Biochemist: The target is a recombinase from the Bacillus cereus group, or possibly one domain of it: MFVDKASGRHFDRPQFNLSTLSSKQLFLIEETYPKWKNREISGVKFMELLELKKNTFYKIIKEYEGTLN

The starting binder is this nanobody: DVQLQESGGGSVQAGGSLTLSCTASGLKSPFHRMGWYRQAPGKERELIATIPGRGSTNYKDSVQGRFIITRDNTGDNTKSTVTLQMNRLKPEDTAVYYCNTLDIRTRRQTWGQGTRVTVSS

The two are predicted to dock like this:
């Protein structure tokens, strides 16, 4: 199934995870995650920077947190 | 594939210091967490320090304040060298120390062969 770009929605699929992110998105996660954890940036703004919808964003952040320990 | 070259280790009296080094080569991206595990005789291997490509170091409580992990990457991100400075060593730190890499995209891990550290009282 293909999401129409004309609708303006970011495309989210169940298979999006850390391994499928762009390098730009992954660099942004590494840069921004400490700021978000310290409450220096909102989750909404973080999602906007990554161009991710809420459910995909939290899935990916959980995966990223798993790499920190 | 990623190759790890470990060095350092040896014997030291309690209160002394040692430095372990690990160079990872064959890295395909900058997105590798590196770290050190240790395994004492008859014990399970335990994670003691990690350092991501970017972001904060993390330490197990038992080594916090005594061990310092640092990292130097080549500009093309194909090699990374991690150093573990171990200060105020105790006999309880006696173990084989293993360097580890984790590719955060694929979750693939690579392990070093291990470096023996002996701390005598």
């Amino acid at each position: 199934m293909f999401v129409d770009k004309a609708s303006g929605r970011h495309f989210d699929r169940p298979q999006f995870n850390l391994s499928t992110l762009s390098s730009k998105q992954l660099f942004l996660i590494e840069e921004t995650y400490p700021k978000w954890k310290n409450r220096e940036i909102s989750g909404v703004k973080f999602m906007e920077l990554l161009e991710l919808k809420k459910n995909t964003f939290y899935k990916i952040i959980k995966e990223y947190e798993g790499t920190l320990n | 594939d990623v190759q790890l070259q470990e060095s350092g280790g040896g014997s030291v009296q309690a209160g002394g210091s040692l430095t372990l080094s690990c160079t990872a080569s064959g890295l395909k991206s900058p997105f590798h967490r590196m770290g050190w595990y240790r395994q004492a005789p008859g014990k399970e291997r335990e994670l003691i320090a990690t350092i991501p490509g970017r972001g904060s170091t993390n330490y197990k409580d038992s080594v916090q304040g005594r061990f310092i992990i640092t990292r130097d990457n080549t500009g093309d991100n194909t090699k990374s060298t991690v150093t573990l400075q171990m200060n105020r060593l105790k006999p309880e730190d006696t173990a084989v120390y293993y360097c580890n890499t984790l590719d955060i995209r694929t979750r693939r891990q690579t392990w070093g062969q291990g470096t023996r550290v002996t701390v005598s009282s």

How does it sit on the target?

Structural biologist: It has no reliably predicted position. All structures and outcomes here are computed, and none comes from a binding measurement. Residues are numbered sequentially along each chain, not by an antibody scheme.

Biochemist: The first step is F31->L, in the binder's CDR1 loop. What happens?

Structural biologist: Predicted binding is improved, and this becomes the working design. The nanobody now has a defined pose, with leucine resting against target S23, L26 and F27. A smaller side chain may fit this helical surface more easily.

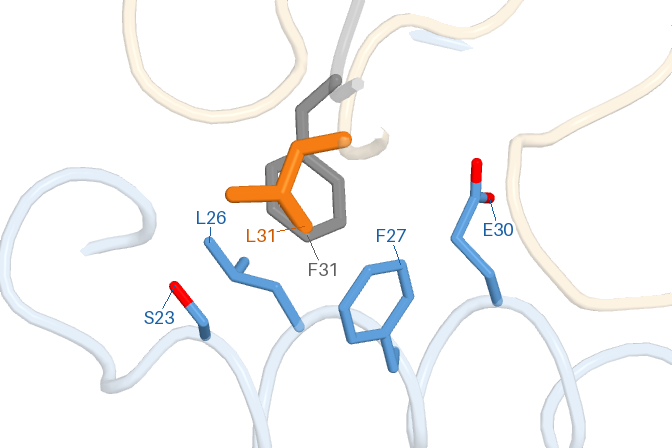
F31->L is shown with the old side chain gray, the new one orange, and target S23, L26, F27 and E30 blue. Each close-up shows one of several predicted models, with close polar atoms joined by dashes; the text follows the consensus of the predictions, so the two can differ.

Biochemist: What about R54->L + R107->Q, in CDR2 and CDR3?

Structural biologist: Computed binding goes down sharply, so both arginines stay. R54 lies against target F27 and E31, forming a salt bridge with the latter, while R107 touches target T67. The variant has no dependable pose, and neither substitution can be blamed alone.

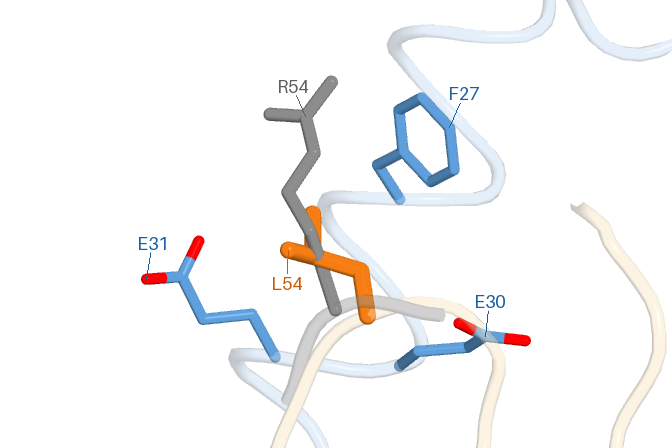
R54->L is shown beside target F27, E30 and E31.

Biochemist: And R107->Y by itself?

Structural biologist: It scores below the working design. With a rigid aromatic ring replacing the flexible, charged arginine beside target T67, the nanobody's placement becomes uncertain.

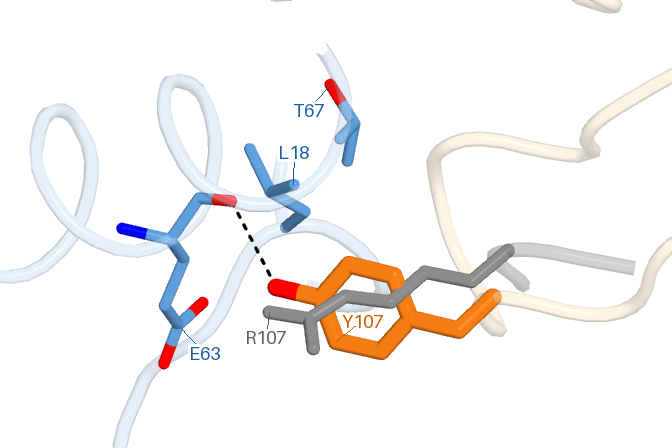
R107->Y appears with target L18, E63 and T67.

Biochemist: How does R107->M compare?

Structural biologist: Predicted affinity falls here too, and the pose is again unresolved. Methionine is long and flexible but uncharged, so arginine may contribute more to this pose than its packing against target T67.

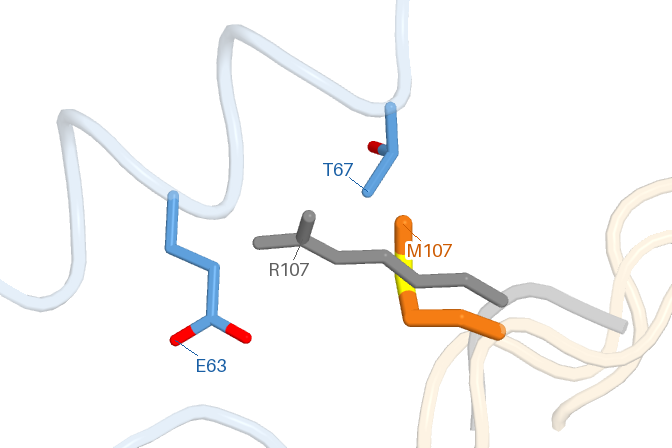
R107->M is drawn near target E63 and T67.

Biochemist: What does P30->F do in CDR1?

Structural biologist: Predicted binding is essentially unchanged, and proline stays. Proline rests on target F27, whereas phenylalanine only grazes it, so the larger ring adds no useful packing.

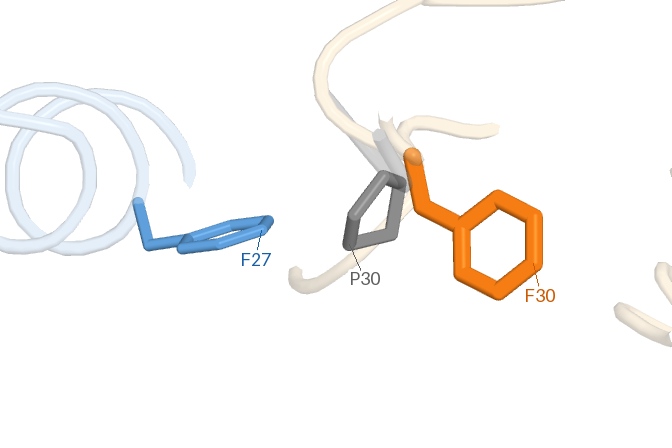
P30->F is shown next to target F27.

Biochemist: And R33->Q, in the same loop?

Structural biologist: The modelled interaction gets much weaker. R33 forms a salt bridge with target E30, hydrogen-bonds to target Y64 and T67, including the T67 backbone, and packs against that threonine. Glutamine leaves no convincing pose, probably because it lacks the charge and reach for this network.

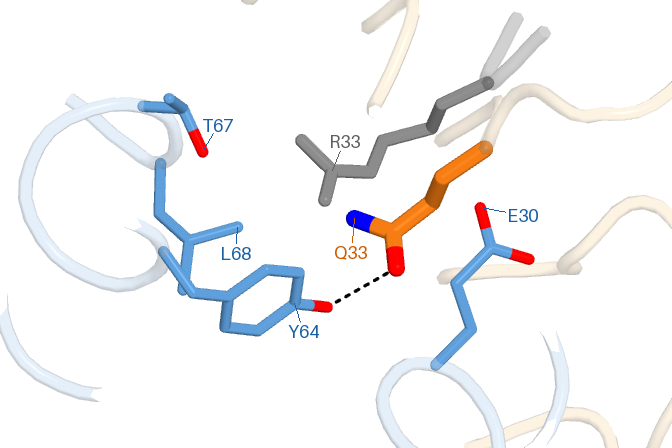
R33->Q appears among target E30, Y64, T67 and L68.

Biochemist: What comes of L31->D?

Structural biologist: It scores about level with the working design, so leucine remains. Aspartate keeps the packing on target L26 and hydrogen-bonds to S23, but leaves F27. Elsewhere, binder S56 gains hydrogen bonds to target E31, binder I104 shifts from target E30 to L26, and binder P30 and R54 lose some packing. The gains and losses seem to cancel.

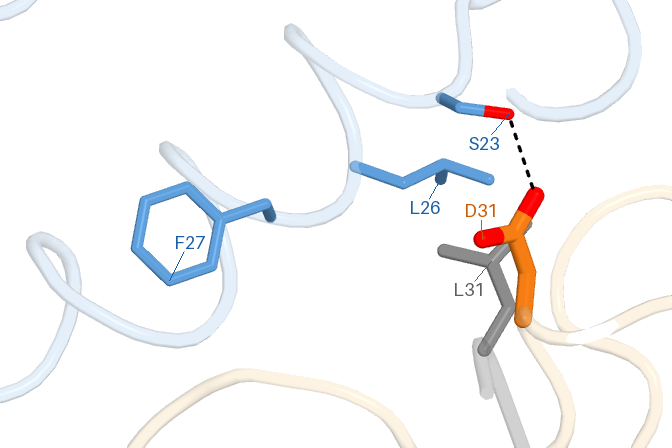
L31->D is drawn with target S23, L26 and F27.

Biochemist: How about G55->K + R107->N, in CDR2 and CDR3?

Structural biologist: Computed binding holds roughly steady, and the pair is not kept. The pose differs, however. G55 brushes target E30 and E31, while lysine finds no lasting partner. Binder residue 107 moves from target T67 to P34 and K37, hydrogen-bonding to the P34 backbone. This says little about what the earlier pose needs.

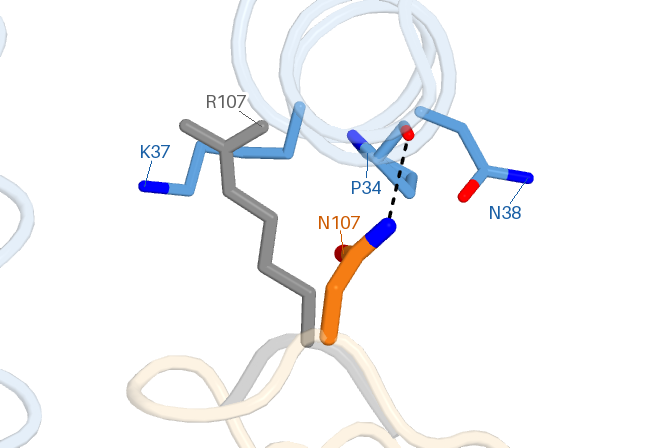
R107->N is shown near target P34, K37 and N38, with the old binder laid onto the new pose.

Biochemist: What follows from R54->W?

Structural biologist: Predicted binding is reduced. Arginine's contacts with target F27 and E31 give way to an uncertain pose. Tryptophan cannot form the salt bridge, and its broad ring may fit poorly here.

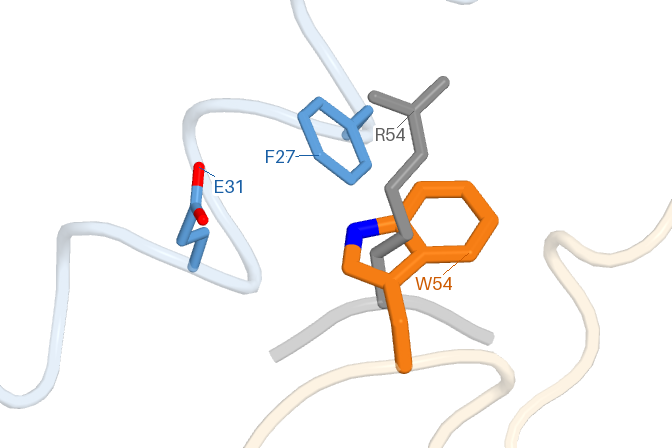
R54->W appears beside target F27 and E31.

Biochemist: And L31->N + P52->T, in CDR1 and CDR2?

Structural biologist: Predicted affinity rises, and both enter the working design. Asparagine still packs against target S23 and L26, and its amide adds hydrogen bonds to the S23 side chain and backbone. Threonine sits on target E30 as proline does, while binder R54 loses its packing on target E31. The new bonds are a plausible cause, but this step does not separate the substitutions.

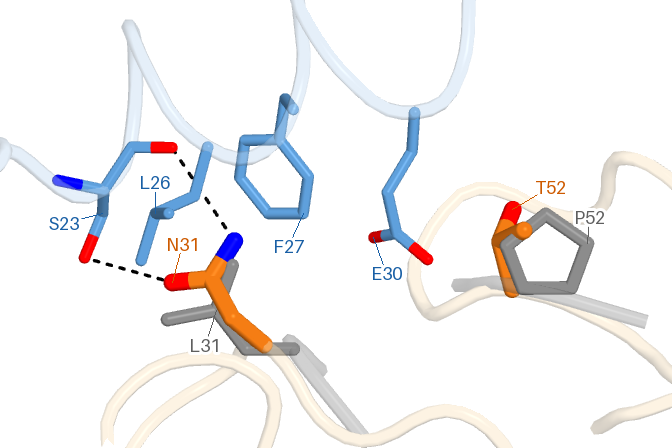
L31->N + P52->T is shown with target S23, L26, F27 and E30.

Biochemist: What does R54->L do alone, on this background?

Structural biologist: The modelled interaction gets stronger, and leucine is carried forward. It gives up the salt bridge but packs against both F27 and E31 of the target, while binder T52 and S56 gain hydrogen bonds to E31. They appear to take over as the glutamate's polar partners. The earlier result with R107->Q could reflect either that substitution or the different background.

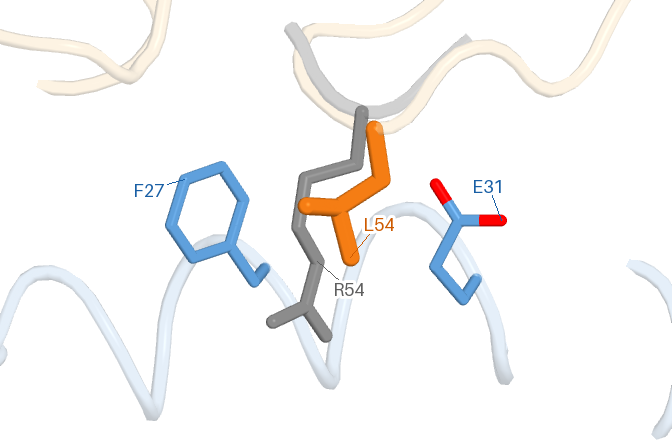
R54->L is drawn against target F27 and E31.

Biochemist: What about S56->Y, also in CDR2?

Structural biologist: It scores far below the working design. Tyrosine still hydrogen-bonds to target E31 and even packs against it, but binder T52 and L54 lose their contacts with that glutamate. Its bulk probably disturbs these neighbours.

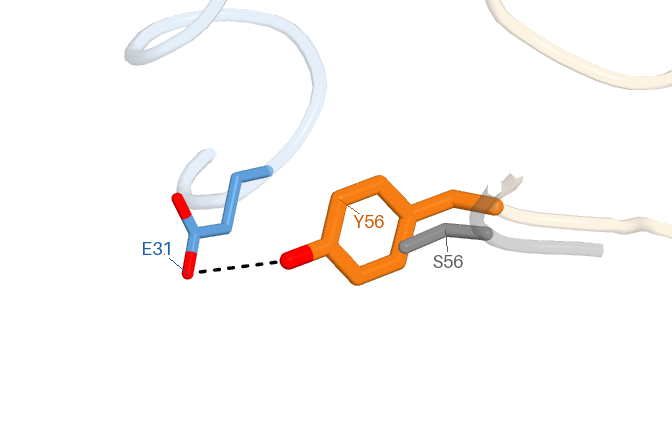
S56->Y is shown beside target E31.

Biochemist: And L54->H?

Structural biologist: Predicted affinity falls steeply. Histidine keeps the contact with target F27 but not E31, and binder T52 loses its hydrogen bond to E31. As with tryptophan, a flat ring seems less suitable here than an aliphatic chain.

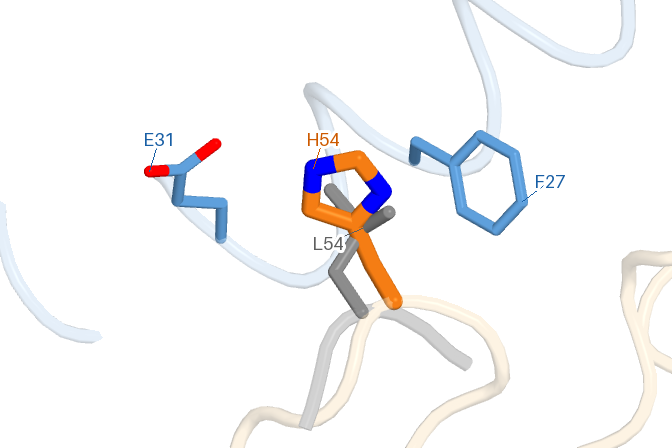
L54->H appears with target F27 and E31.

Biochemist: How does R105->H fare in CDR3?

Structural biologist: Computed binding goes down, so arginine stays. Histidine preserves the packing on target S19 and L26 and some backbone bonding, but loses arginine's side-chain hydrogen bonds to target S23 and the S19 backbone, perhaps through shorter reach. New packing of binder I104 on target L26 does not compensate.

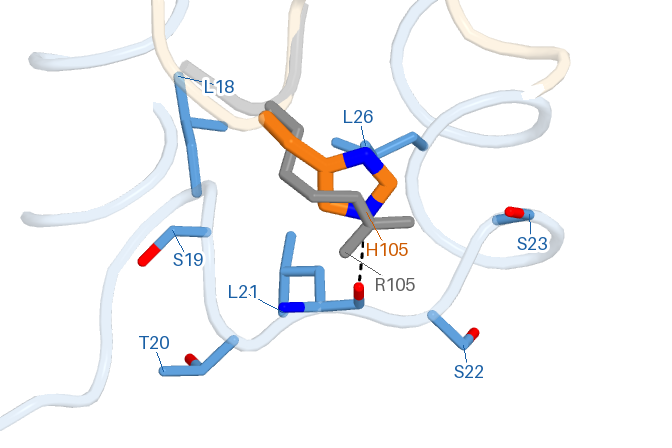
R105->H is drawn with target L18 through S23, and L26.

Biochemist: What is the effect of P30->I?

Structural biologist: Predicted binding is greatly reduced. Both residues lie against target F27, but binder N31 loses its hydrogen bond to the target S23 backbone. The contacts hardly explain so large a drop, and the earlier tolerance of phenylalanine cautions against calling proline essential.

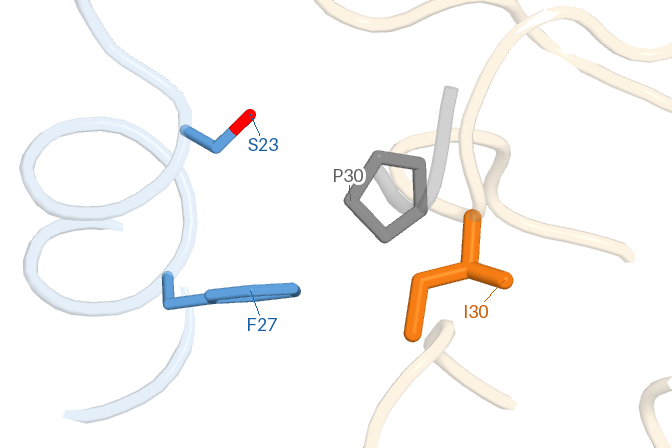
P30->I is shown near target S23 and F27.

Biochemist: And T52->Y?

Structural biologist: The modelled interaction gets far weaker. Tyrosine keeps the packing on target E30 but loses the hydrogen bond to E31, although binder N31 gains contact with target F27. Tyrosine's hydroxyl presumably sits too far out to replace threonine's.

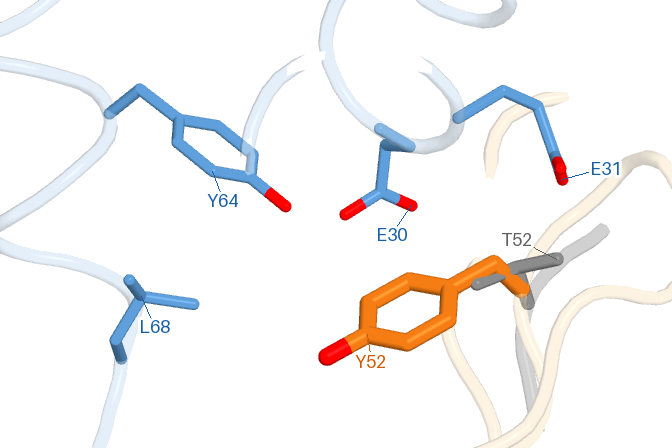
T52->Y appears among target E30, E31, Y64 and L68.

Biochemist: What happens with Q109->R, in CDR3?

Structural biologist: Computed binding goes up, and the substitution is kept. Glutamine has no persistent target contact, whereas arginine hydrogen-bonds to the backbone of target T67, probably helped by its length. Binder N31 also gains packing on target F27.

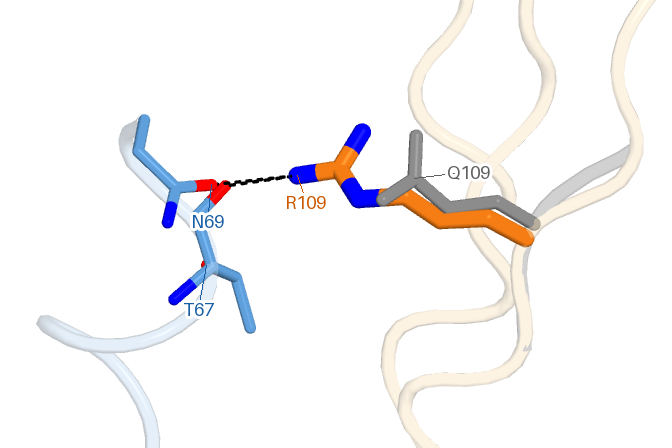
Q109->R is drawn beside target T67 and N69.

Biochemist: Which design is best overall?

Structural biologist: The one carrying F31->N + P52->T + R54->L + Q109->R, which scores far above the start and has a confidently predicted interface: DVQLQESGGGSVQAGGSLTLSCTASGLKSPNHRMGWYRQAPGKERELIATITGLGSTNYKDSVQGRFIITRDNTGDNTKSTVTLQMNRLKPEDTAVYYCNTLDIRTRRRTWGQGTRVTVSS

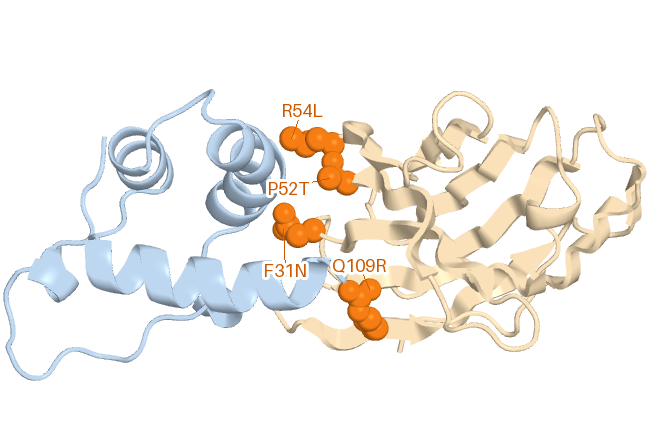
The whole final complex is shown with the target pale blue, the binder pale orange, and side chains that differ from the start as orange spheres.

Biochemist: So what does this target want from a binder?

Structural biologist: The predictions favor compact side chains along the target helix running through S23, L26, F27 and E31. Binder N31 combines packing with hydrogen bonds to target S23, and binder P30 and L54 cover target F27. The short hydroxyl-bearing side chains of binder T52 and S56 hold target E31.

Around that patch, they favor arginines: binder R33 for target E30, Y64 and T67, binder R105 for the target backbone at S19 and L21, and binder R107 and R109 near target T67. Binder L102 and I104 add packing on target T67 and E30, and framework Y37 bonds to the backbone of target N69.

They disfavor aromatic rings at binder positions 52, 54 and 56, isoleucine at 30 and, in this pose, replacing R33, R105 or R107. Above all, they favor side chains that make their own contacts while leaving their neighbours' hydrogen bonds intact.